The target was a DUF2294 family protein from an Actinomycetota bacterium, possibly a single domain of it: MPTDQVHLRGGELNAALASAVVGIYRTHLGRGPSSACTLHNDDVVTVVMREVMTNAERSLAISGSGPDVSNMRRLFQDTMETDFRVAVERLTDRKVVAFISGNSVNPDVAVETFILDAAL

The starting binder was a nanobody (VHH), numbered here sequentially rather than by an antibody scheme: EVQLQASGGGFVQPGGSLRLSCAASGATFRVIMNGWFRQAPGKEREFVSAIFPRIPGPHYYADSVKGRFTISRDNSKNTVYLQMNSLRAEDTATYYCAWDVVDDDGDDKLYWGQGTQVTVSS

Structure prediction before any mutation:
Amino acid sequence: MPTDQVHLRGGELNAALASAVVGIYRTHLGRGPSSACTLHNDDVVTVVMREVMTNAERSLAISGSGPDVSNMRRLFQDTMETDFRVAVERLTDRKVVAFISGNSVNPDVAVETFILDAAL
Amino acid sequence: EVQLQASGGGFVQPGGSLRLSCAASGATFRVIMNGWFRQAPGKEREFVSAIFPRIPGPHYYADSVKGRFTISRDNSKNTVYLQMNSLRAEDTATYYCAWDVVDDDGDDKLYWGQGTQVTVSS
């Protein structure tokens, strides 16, 4: 696509990043979060997702397997890393130099943070 | 609509083995978890093991069963197994299979089988 939107900015860029990350979650999980929002400043992009846990994961957490859910989410985020990097680099026209994932079981929140090689 | 049939329970001596099966019927093409749980009388239901079919890598086990139990899936039979080795009295429980399935609206629902009894006793 020689006419890719390499110059998305502000709110349009945030929406595109959120949509890409949500889409990657859906591809790998078969389900996406209830909501996602993107923040970016300088060389940092963070996508925050809420209600990412499945009913199975909630059941494990209630059964005292919260650490297992956290470990599973981390491994899960690792498997998505390549897809995340490709999407973020394409949308920002930058290289991702660091990728940091986080998750919380209670409250049900996941974050994907990307450090870029240059400010947006 | 998913219906789960768990089977394979029984009586076994300590140190013995059993294999549980959980077969699904109905349209189940967006499965995101196949799991086993157990509940002993007077205790809370607890996690035993799970497969997340859309994630490559290892399957999941509760610490209490790790190294003794093995979960596996036969996609052609839409069936999940739990191989239980080196059974102990503390493994005595009703074992339930549970499958998490995503519908077309993107919502997941956790379906439960009726359970199969495992009794480990001398």
């Amino acid at each position: 696509m020689p006419t890719d939107q390499v110059h998305l900015r502000g709110g349009e860029l945030n929406a595109a990043l959120a949509s890409a990350v949500v889409g990657i979650y859906r591809t790998h999980l078969g389900r996406g979060p209830s909501s996602a929002c993107t923040l970016h400043n300088d060389d940092v992009v963070t996508v925050v997702m809420r209600e990412v846990m499945t009913n199975a994961e909630r059941s494990l957490a209630i059964s005292g397997s919260g650490p297992d859910v956290s470990n599973m989410r981390r491994l899960f985020q690792d498997t998505m890393e390549t897809d995340f990097r490709v999407a973020v680099e394409r949308l920002t026209d930058r290289k991702v130099v660091a990728f940091i994932s986080g998750n919380s079981v209670n409250p049900d929140v996941a974050v994907e943070t990307f450090i870029l090689d240059a400010a947006l | 609509e998913v219906q789960l049939q768990a089977s394979g329970g029984g009586f076994v001596q300590p140190g013995g083995s059993l294999r549980l099966s959980c077969a699904a019927s109905g349209a189940t093409f967006r499965v995101i978890m196949n799991g086993w749980f157990r509940q002993a009388p007077g205790k809370e239901r607890e996690f035993v093991s799970a497969i997340f079919p859309r994630i490559p890598g290892p399957h999941y086990y509760a610490d209490s069963v790790k190294g003794r139990f093995t979960i596996s899936r036969d996609n052609s039979k839409n069936t999940v197994y739990l191989q239980m080795n080196s059974l102990r009295a503390e493994d005595t429980a009703t074992y339930y299979c549970a499958w998490d399935v995503v519908d077309d609206d993107g919502d997941d629902k956790l379906y439960w089988g009726q359970g199969t009894q495992v009794t480990v006793s001398s």

The site spanned the target's helical stretches around Leu29, Ala56 and Phe76, plus loop residues including Gly30, Arg31 and Thr54. The nanobody met it with all three CDRs and part of its framework. Every structure and outcome below was computed, and none was measured in an assay. Each trial was built on and compared with the best design so far, called the reference.

## Trial 1: Arg30His + Asp100Glu

Arg30 in CDR1 only grazed target Gly30. Asp100 in CDR3 lay against target Ala56 and hydrogen-bonded to Thr54 and the backbone of Asn55 and Ala56. The pair was predicted to weaken binding, and no reliable pose emerged. The longer glutamate may have fitted this close polar site badly, but neither change was tested alone.

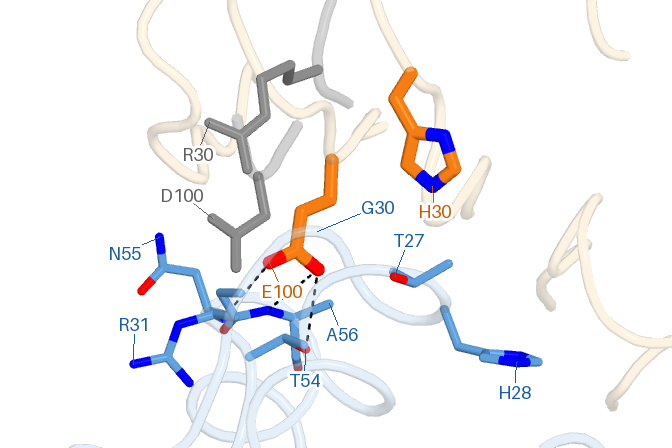
Arg30His + Asp100Glu near target Gly30, Thr54, Asn55 and Ala56, with old side chains gray, new ones orange and target residues blue. Throughout, dashed lines are the polar contacts of just the one model drawn; the text goes by what most predictions agree on, which may be fewer bonds.

## Trial 2: Leu110Asp

Leu110 in CDR3 rested on target Asn55 and Ala56. Aspartate here made a poorer predicted binder, with an uncertain placement. It probably took away nonpolar cover and put a charge where shedding water was costly.

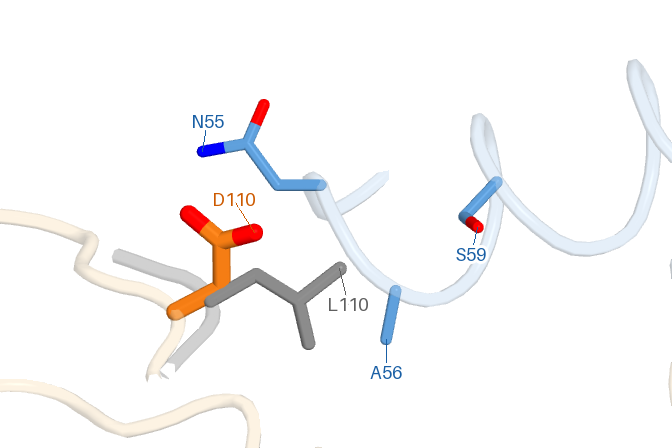
Leu110Asp beside target Asn55, Ala56 and Ser59, with the variant overlaid on the reference pose.

## Trial 3: Ile55Leu + Asp108Leu

Ile55 in CDR2 touched target Phe76. Asp108 in CDR3 contacted target Thr54, formed a salt bridge with Arg31 and hydrogen-bonded to Asn55, including its backbone. Predicted binding fell sharply, leaving no dependable pose. The likelier culprit was Asp108Leu, since a leucine side chain can form neither hydrogen bonds nor a salt bridge.

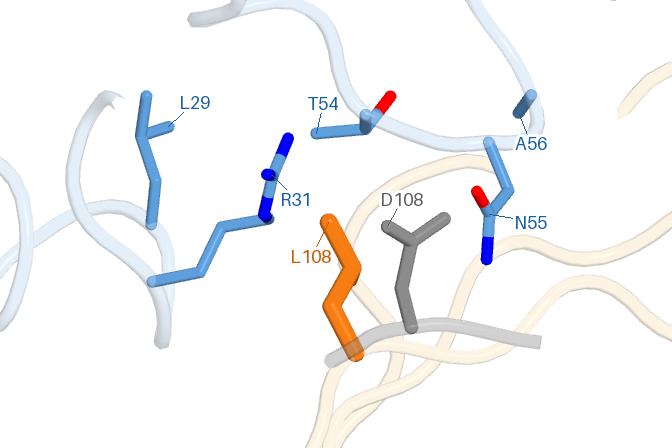
Asp108Leu among target Arg31, Thr54 and Asn55.

## Trial 4: Asp100Asn

Asp100 still had its hydrogen bonds to target Thr54 and the Asn55–Ala56 backbone. Swapping it for its neutral amide was predicted to boost binding greatly, and this became the reference.

Asn100 kept the Thr54 bond and the Ala56 contact but lost the backbone bonds. Elsewhere, binder Ile32 traded target Thr54 for Phe76, and binder Phe47 reached target Gly66 and Pro67. Removing a partly buried charge while keeping the shape may have let the interface settle better.

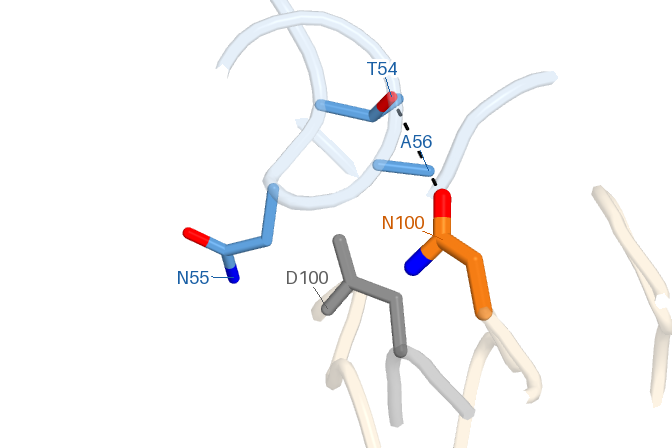
Asp100Asn next to target Thr54, Asn55 and Ala56.

## Trial 5: Asp108Val + Leu110Phe

Asp108 now bonded to target Gly30 backbone to backbone, as well as engaging Arg31 and Asn55. Leu110 covered target Asn55 and Ala56. The variant was a far poorer predicted binder and could not be placed reliably. Valine presumably broke the polar network, though phenylalanine's bulk may also have contributed.

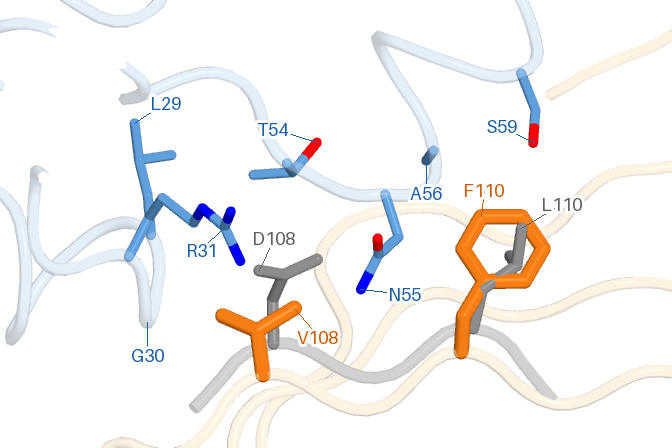
Asp108Val + Leu110Phe overlaid on the reference pose, near target Gly30, Arg31, Asn55 and Ala56.

## Trial 6: Phe52Met + Ile55Thr

In CDR2, Phe52 sat against target Leu60, Met72 and Phe76, and Ile55 against Leu75 and Phe76. Together the changes were predicted to diminish binding severely. Met52 touched target Leu75 and Phe76, Thr55 merely brushed Thr79, and framework contacts with Gly66 and Pro67 disappeared. A flexible chain and a small polar residue probably covered this hydrophobic patch less well.

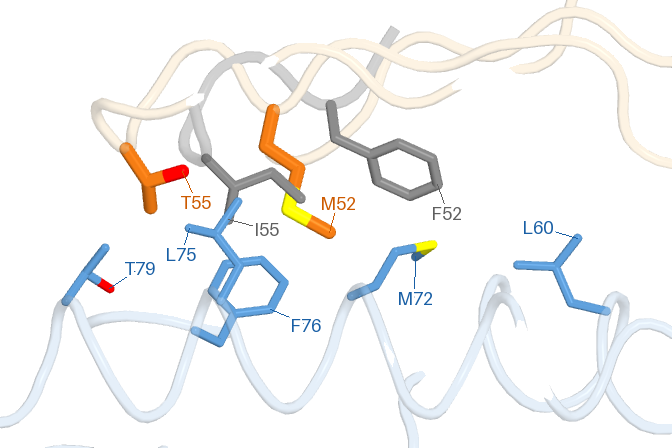
Phe52Met + Ile55Thr with target Leu60, Met72, Leu75, Phe76 and Thr79.

## Trial 7: Ile32Tyr

Ile32 in CDR1 nestled against target Leu29 and Phe76. Tyrosine was predicted to weaken binding greatly, and the complex had no trustworthy pose. A long, rigid ring likely suited this spot less than a compact aliphatic group.

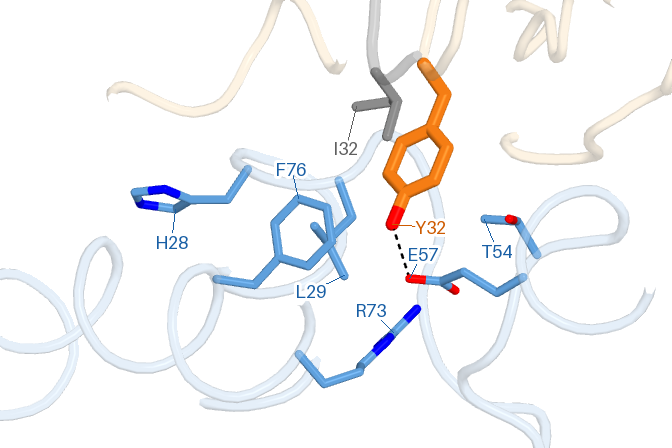
Ile32Tyr near target Leu29, Glu57, Arg73 and Phe76.

## Trial 8: Asp107Asn

Asp107 in CDR3 formed a salt bridge with target Arg26. Predicted binding was essentially unchanged, so the reference stayed. Asn107 hydrogen-bonded to the same arginine, suggesting that a neutral polar partner was enough.

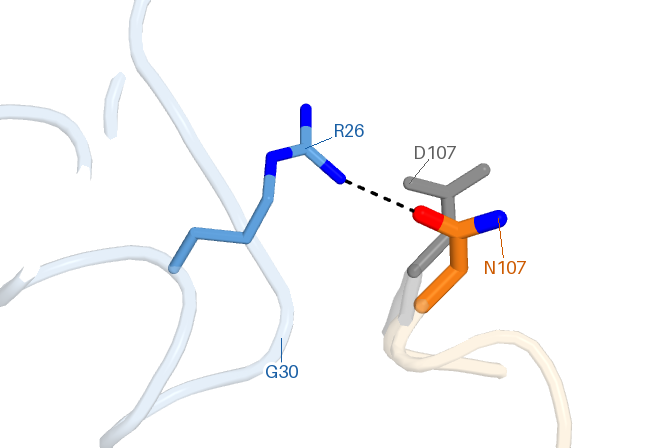
Asp107Asn beside target Arg26 and Gly30.

## Trial 9: Ile55Leu + Val102Ile

Ile55 lay on target Leu75 and Phe76, and Val102 in CDR3 on target Leu29 and Gly30. This pair was predicted to strengthen binding and was carried forward.

Both new residues kept the same partners, and binder Arg54 gained a hydrogen bond to the backbone of target His28. Finer hydrophobic fit was a plausible reason, although the credit could not be divided. Leu55's presence here also pointed further toward Asp108Leu as the problem in trial 3.

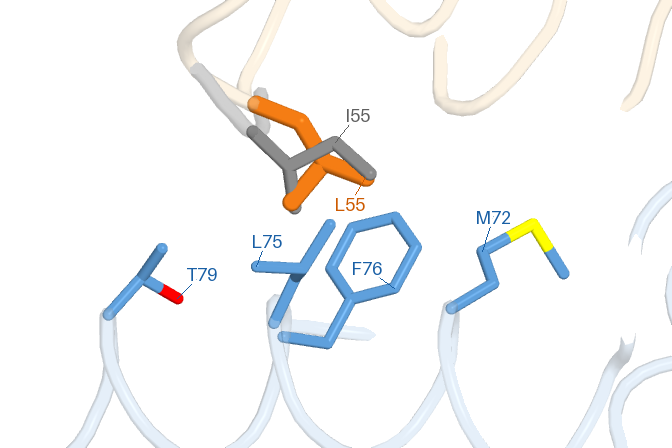
Ile55Leu with target Met72, Leu75, Phe76 and Thr79.

## Trial 10: Pro58Gly

Pro58 in CDR2 had no lasting contact with the target. Glycine gave a much poorer predicted binder. It made no steady contact either, but its neighbors rearranged: binder Phe52 left target Leu60 for Leu75, and binder Arg54 lost its bond to target His28. Proline restricts the backbone while glycine frees it, so Pro58 may have held the loop in shape.

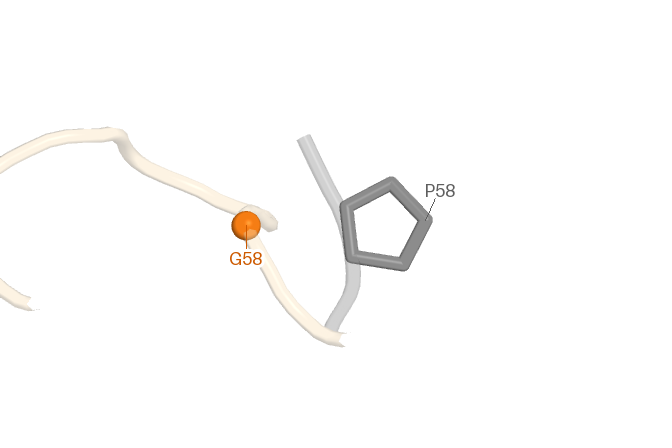
Pro58Gly with the old binder overlaid on the new pose, and no target residue near enough to draw.

## Trial 11: Arg30Asn + Arg54Lys

Arg30 hydrogen-bonded to the backbone of target Thr27, and Arg54 in CDR2 to that of His28. The result was a better predicted binder, which became the reference. Lys54 preserved the His28 bond, while Asn30 made no steady contact. The contacts did not explain the gain, and neither change was isolated.

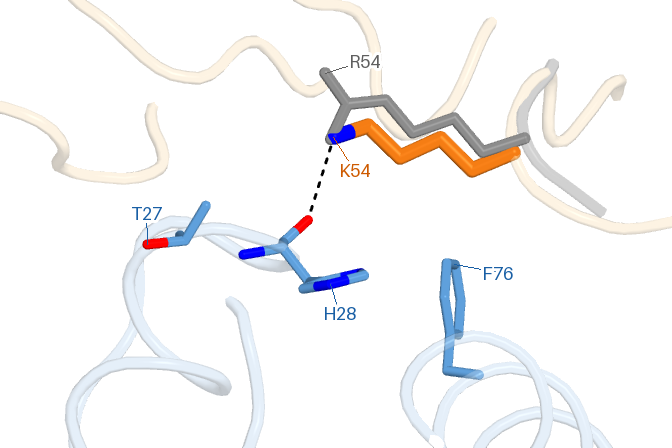
Arg54Lys near target Thr27, His28 and Phe76.

## Trial 12: Ile32Trp + Phe52Met

Ile32 touched target Leu29 and Phe76, while Phe52 spanned Leu60, Met72 and Phe76. A large loss of binding was predicted.

Trp32 kept its partners, reached target Thr54 and hydrogen-bonded to Glu57, but Met52 retained only Met72. The pose shifted, pulling binder Glu46 and Phe47 away from target Gly64 and Ser65. Extra bulk at 32, the missing ring at 52, or both could have been responsible.

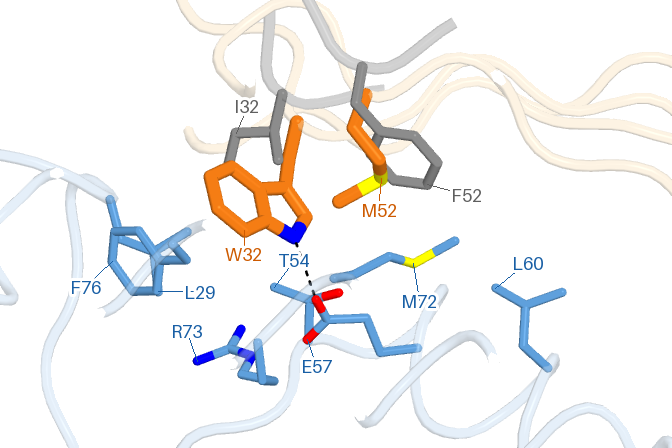
Ile32Trp + Phe52Met among target Leu29, Glu57, Leu60, Met72 and Phe76.

## Trial 13: Asp108Gln

Asp108 contacted target Gly30, Thr54 and Asn55, with hydrogen bonds to Gly30 and Asn55 but no longer a salt bridge to Arg31. Glutamine was predicted to diminish binding sharply, and no convincing pose remained. Polarity alone was apparently insufficient: the site seemed to need aspartate's short reach, its charge, or both.

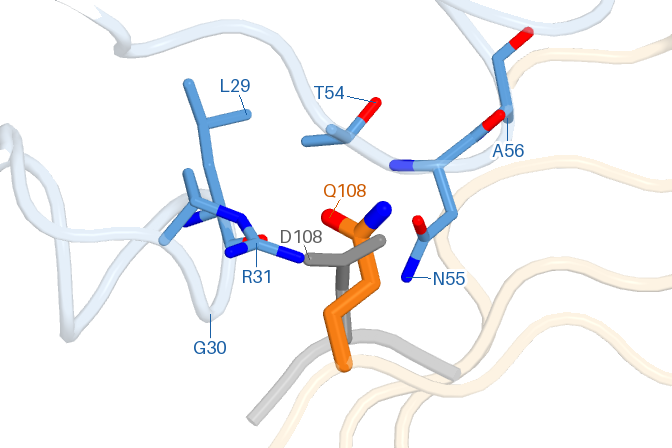
Asp108Gln overlaid on the reference pose, by target Gly30, Arg31, Thr54 and Asn55.

## Trial 14: Ile32Tyr + Asn34Thr

Ile32 again started against target Leu29 and Phe76, while Asn34 in CDR1 had no steady target contact. The combination was a poorer predicted binder.

Tyr32 kept target Phe76, reached Thr54 and hydrogen-bonded to Glu57 and Arg73, but left Leu29. Thr34 made no steady contact. Binder Met33 lost target Leu60, and the framework lost Gly64. As with tryptophan, new hydrogen bonds apparently did not make up for disturbed packing.

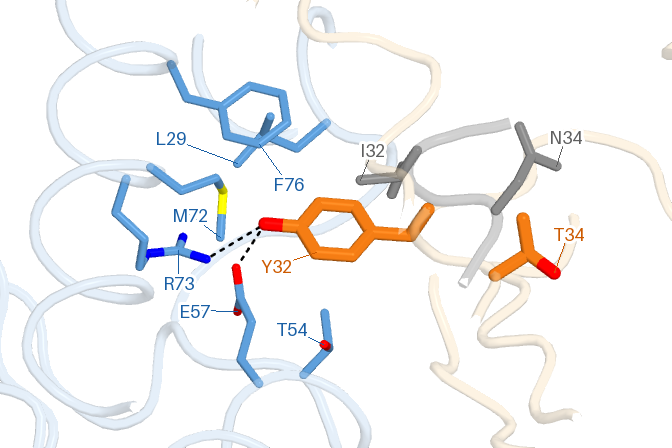
Ile32Tyr + Asn34Thr near target Leu29, Glu57, Arg73 and Phe76.

## Trial 15: Met33Arg + Asn100Arg

Met33 in CDR1 covered target Ala56 and Leu60, and Asn100 also touched Ala56. The arginines were predicted to weaken binding greatly, with no reliable placement. Long, charged side chains probably fitted poorly against this small, nonpolar surface, though their separate effects were unknown.

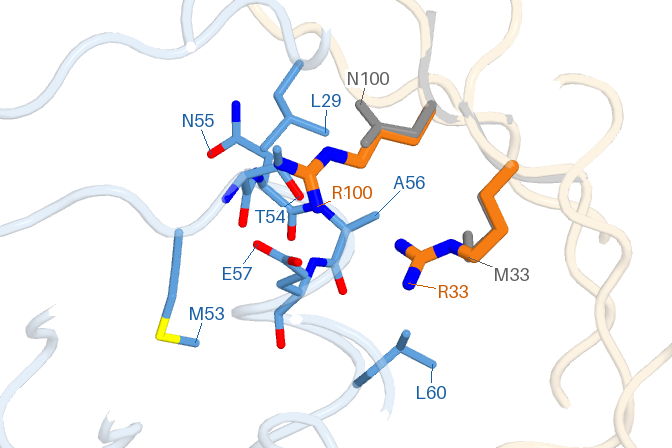
Met33Arg + Asn100Arg overlaid on the reference pose, around target Thr54, Ala56 and Leu60.

## The final design

The best design came from trial 11 and carried Arg30Asn + Arg54Lys + Ile55Leu + Asp100Asn + Val102Ile. It was a far better predicted binder than the start, with a confidently modelled interface: EVQLQASGGGFVQPGGSLRLSCAASGATFNVIMNGWFRQAPGKEREFVSAIFPKLPGPHYYADSVKGRFTISRDNSKNTVYLQMNSLRAEDTATYYCAWNVIDDDGDDKLYWGQGTQVTVSS

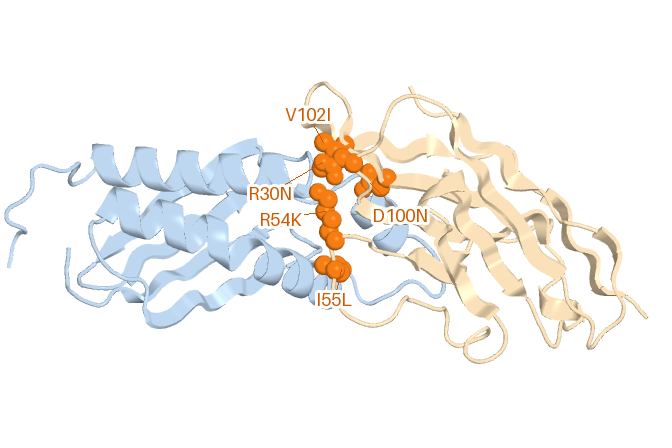
The final complex, with the target pale blue, the binder pale orange and side chains that differ from the start as orange spheres.

## What this target wants

The predictions favored closely fitted hydrophobic cover over target Leu29, Leu60, Met72, Leu75 and Phe76. On the binder, that meant compact Ile32, aromatic Phe52, and aliphatic Leu55 and Ile102. Met33 and Leu110 covered target Ala56, while framework Phe37 and Phe47 met Leu60. Glu46 and Phe47 also held the target's loop from Gly64 to Pro67.

Around target Thr54 and Asn55, the predictions favored short polar side chains: neutral asparagine at binder position 100 and aspartate at 108. Lys54 supplied a bond to the backbone of target His28, position 107 accepted aspartate or asparagine, and Pro58 seemed to support CDR2 without touching the target.

They argued against large aromatics at 32, charge at 110, glycine at 58 and every replacement tried at 108. Less certainly, because these changes came only in pairs, they also disfavored methionine at 52, threonine at 55, and long charged residues at 33 or 100.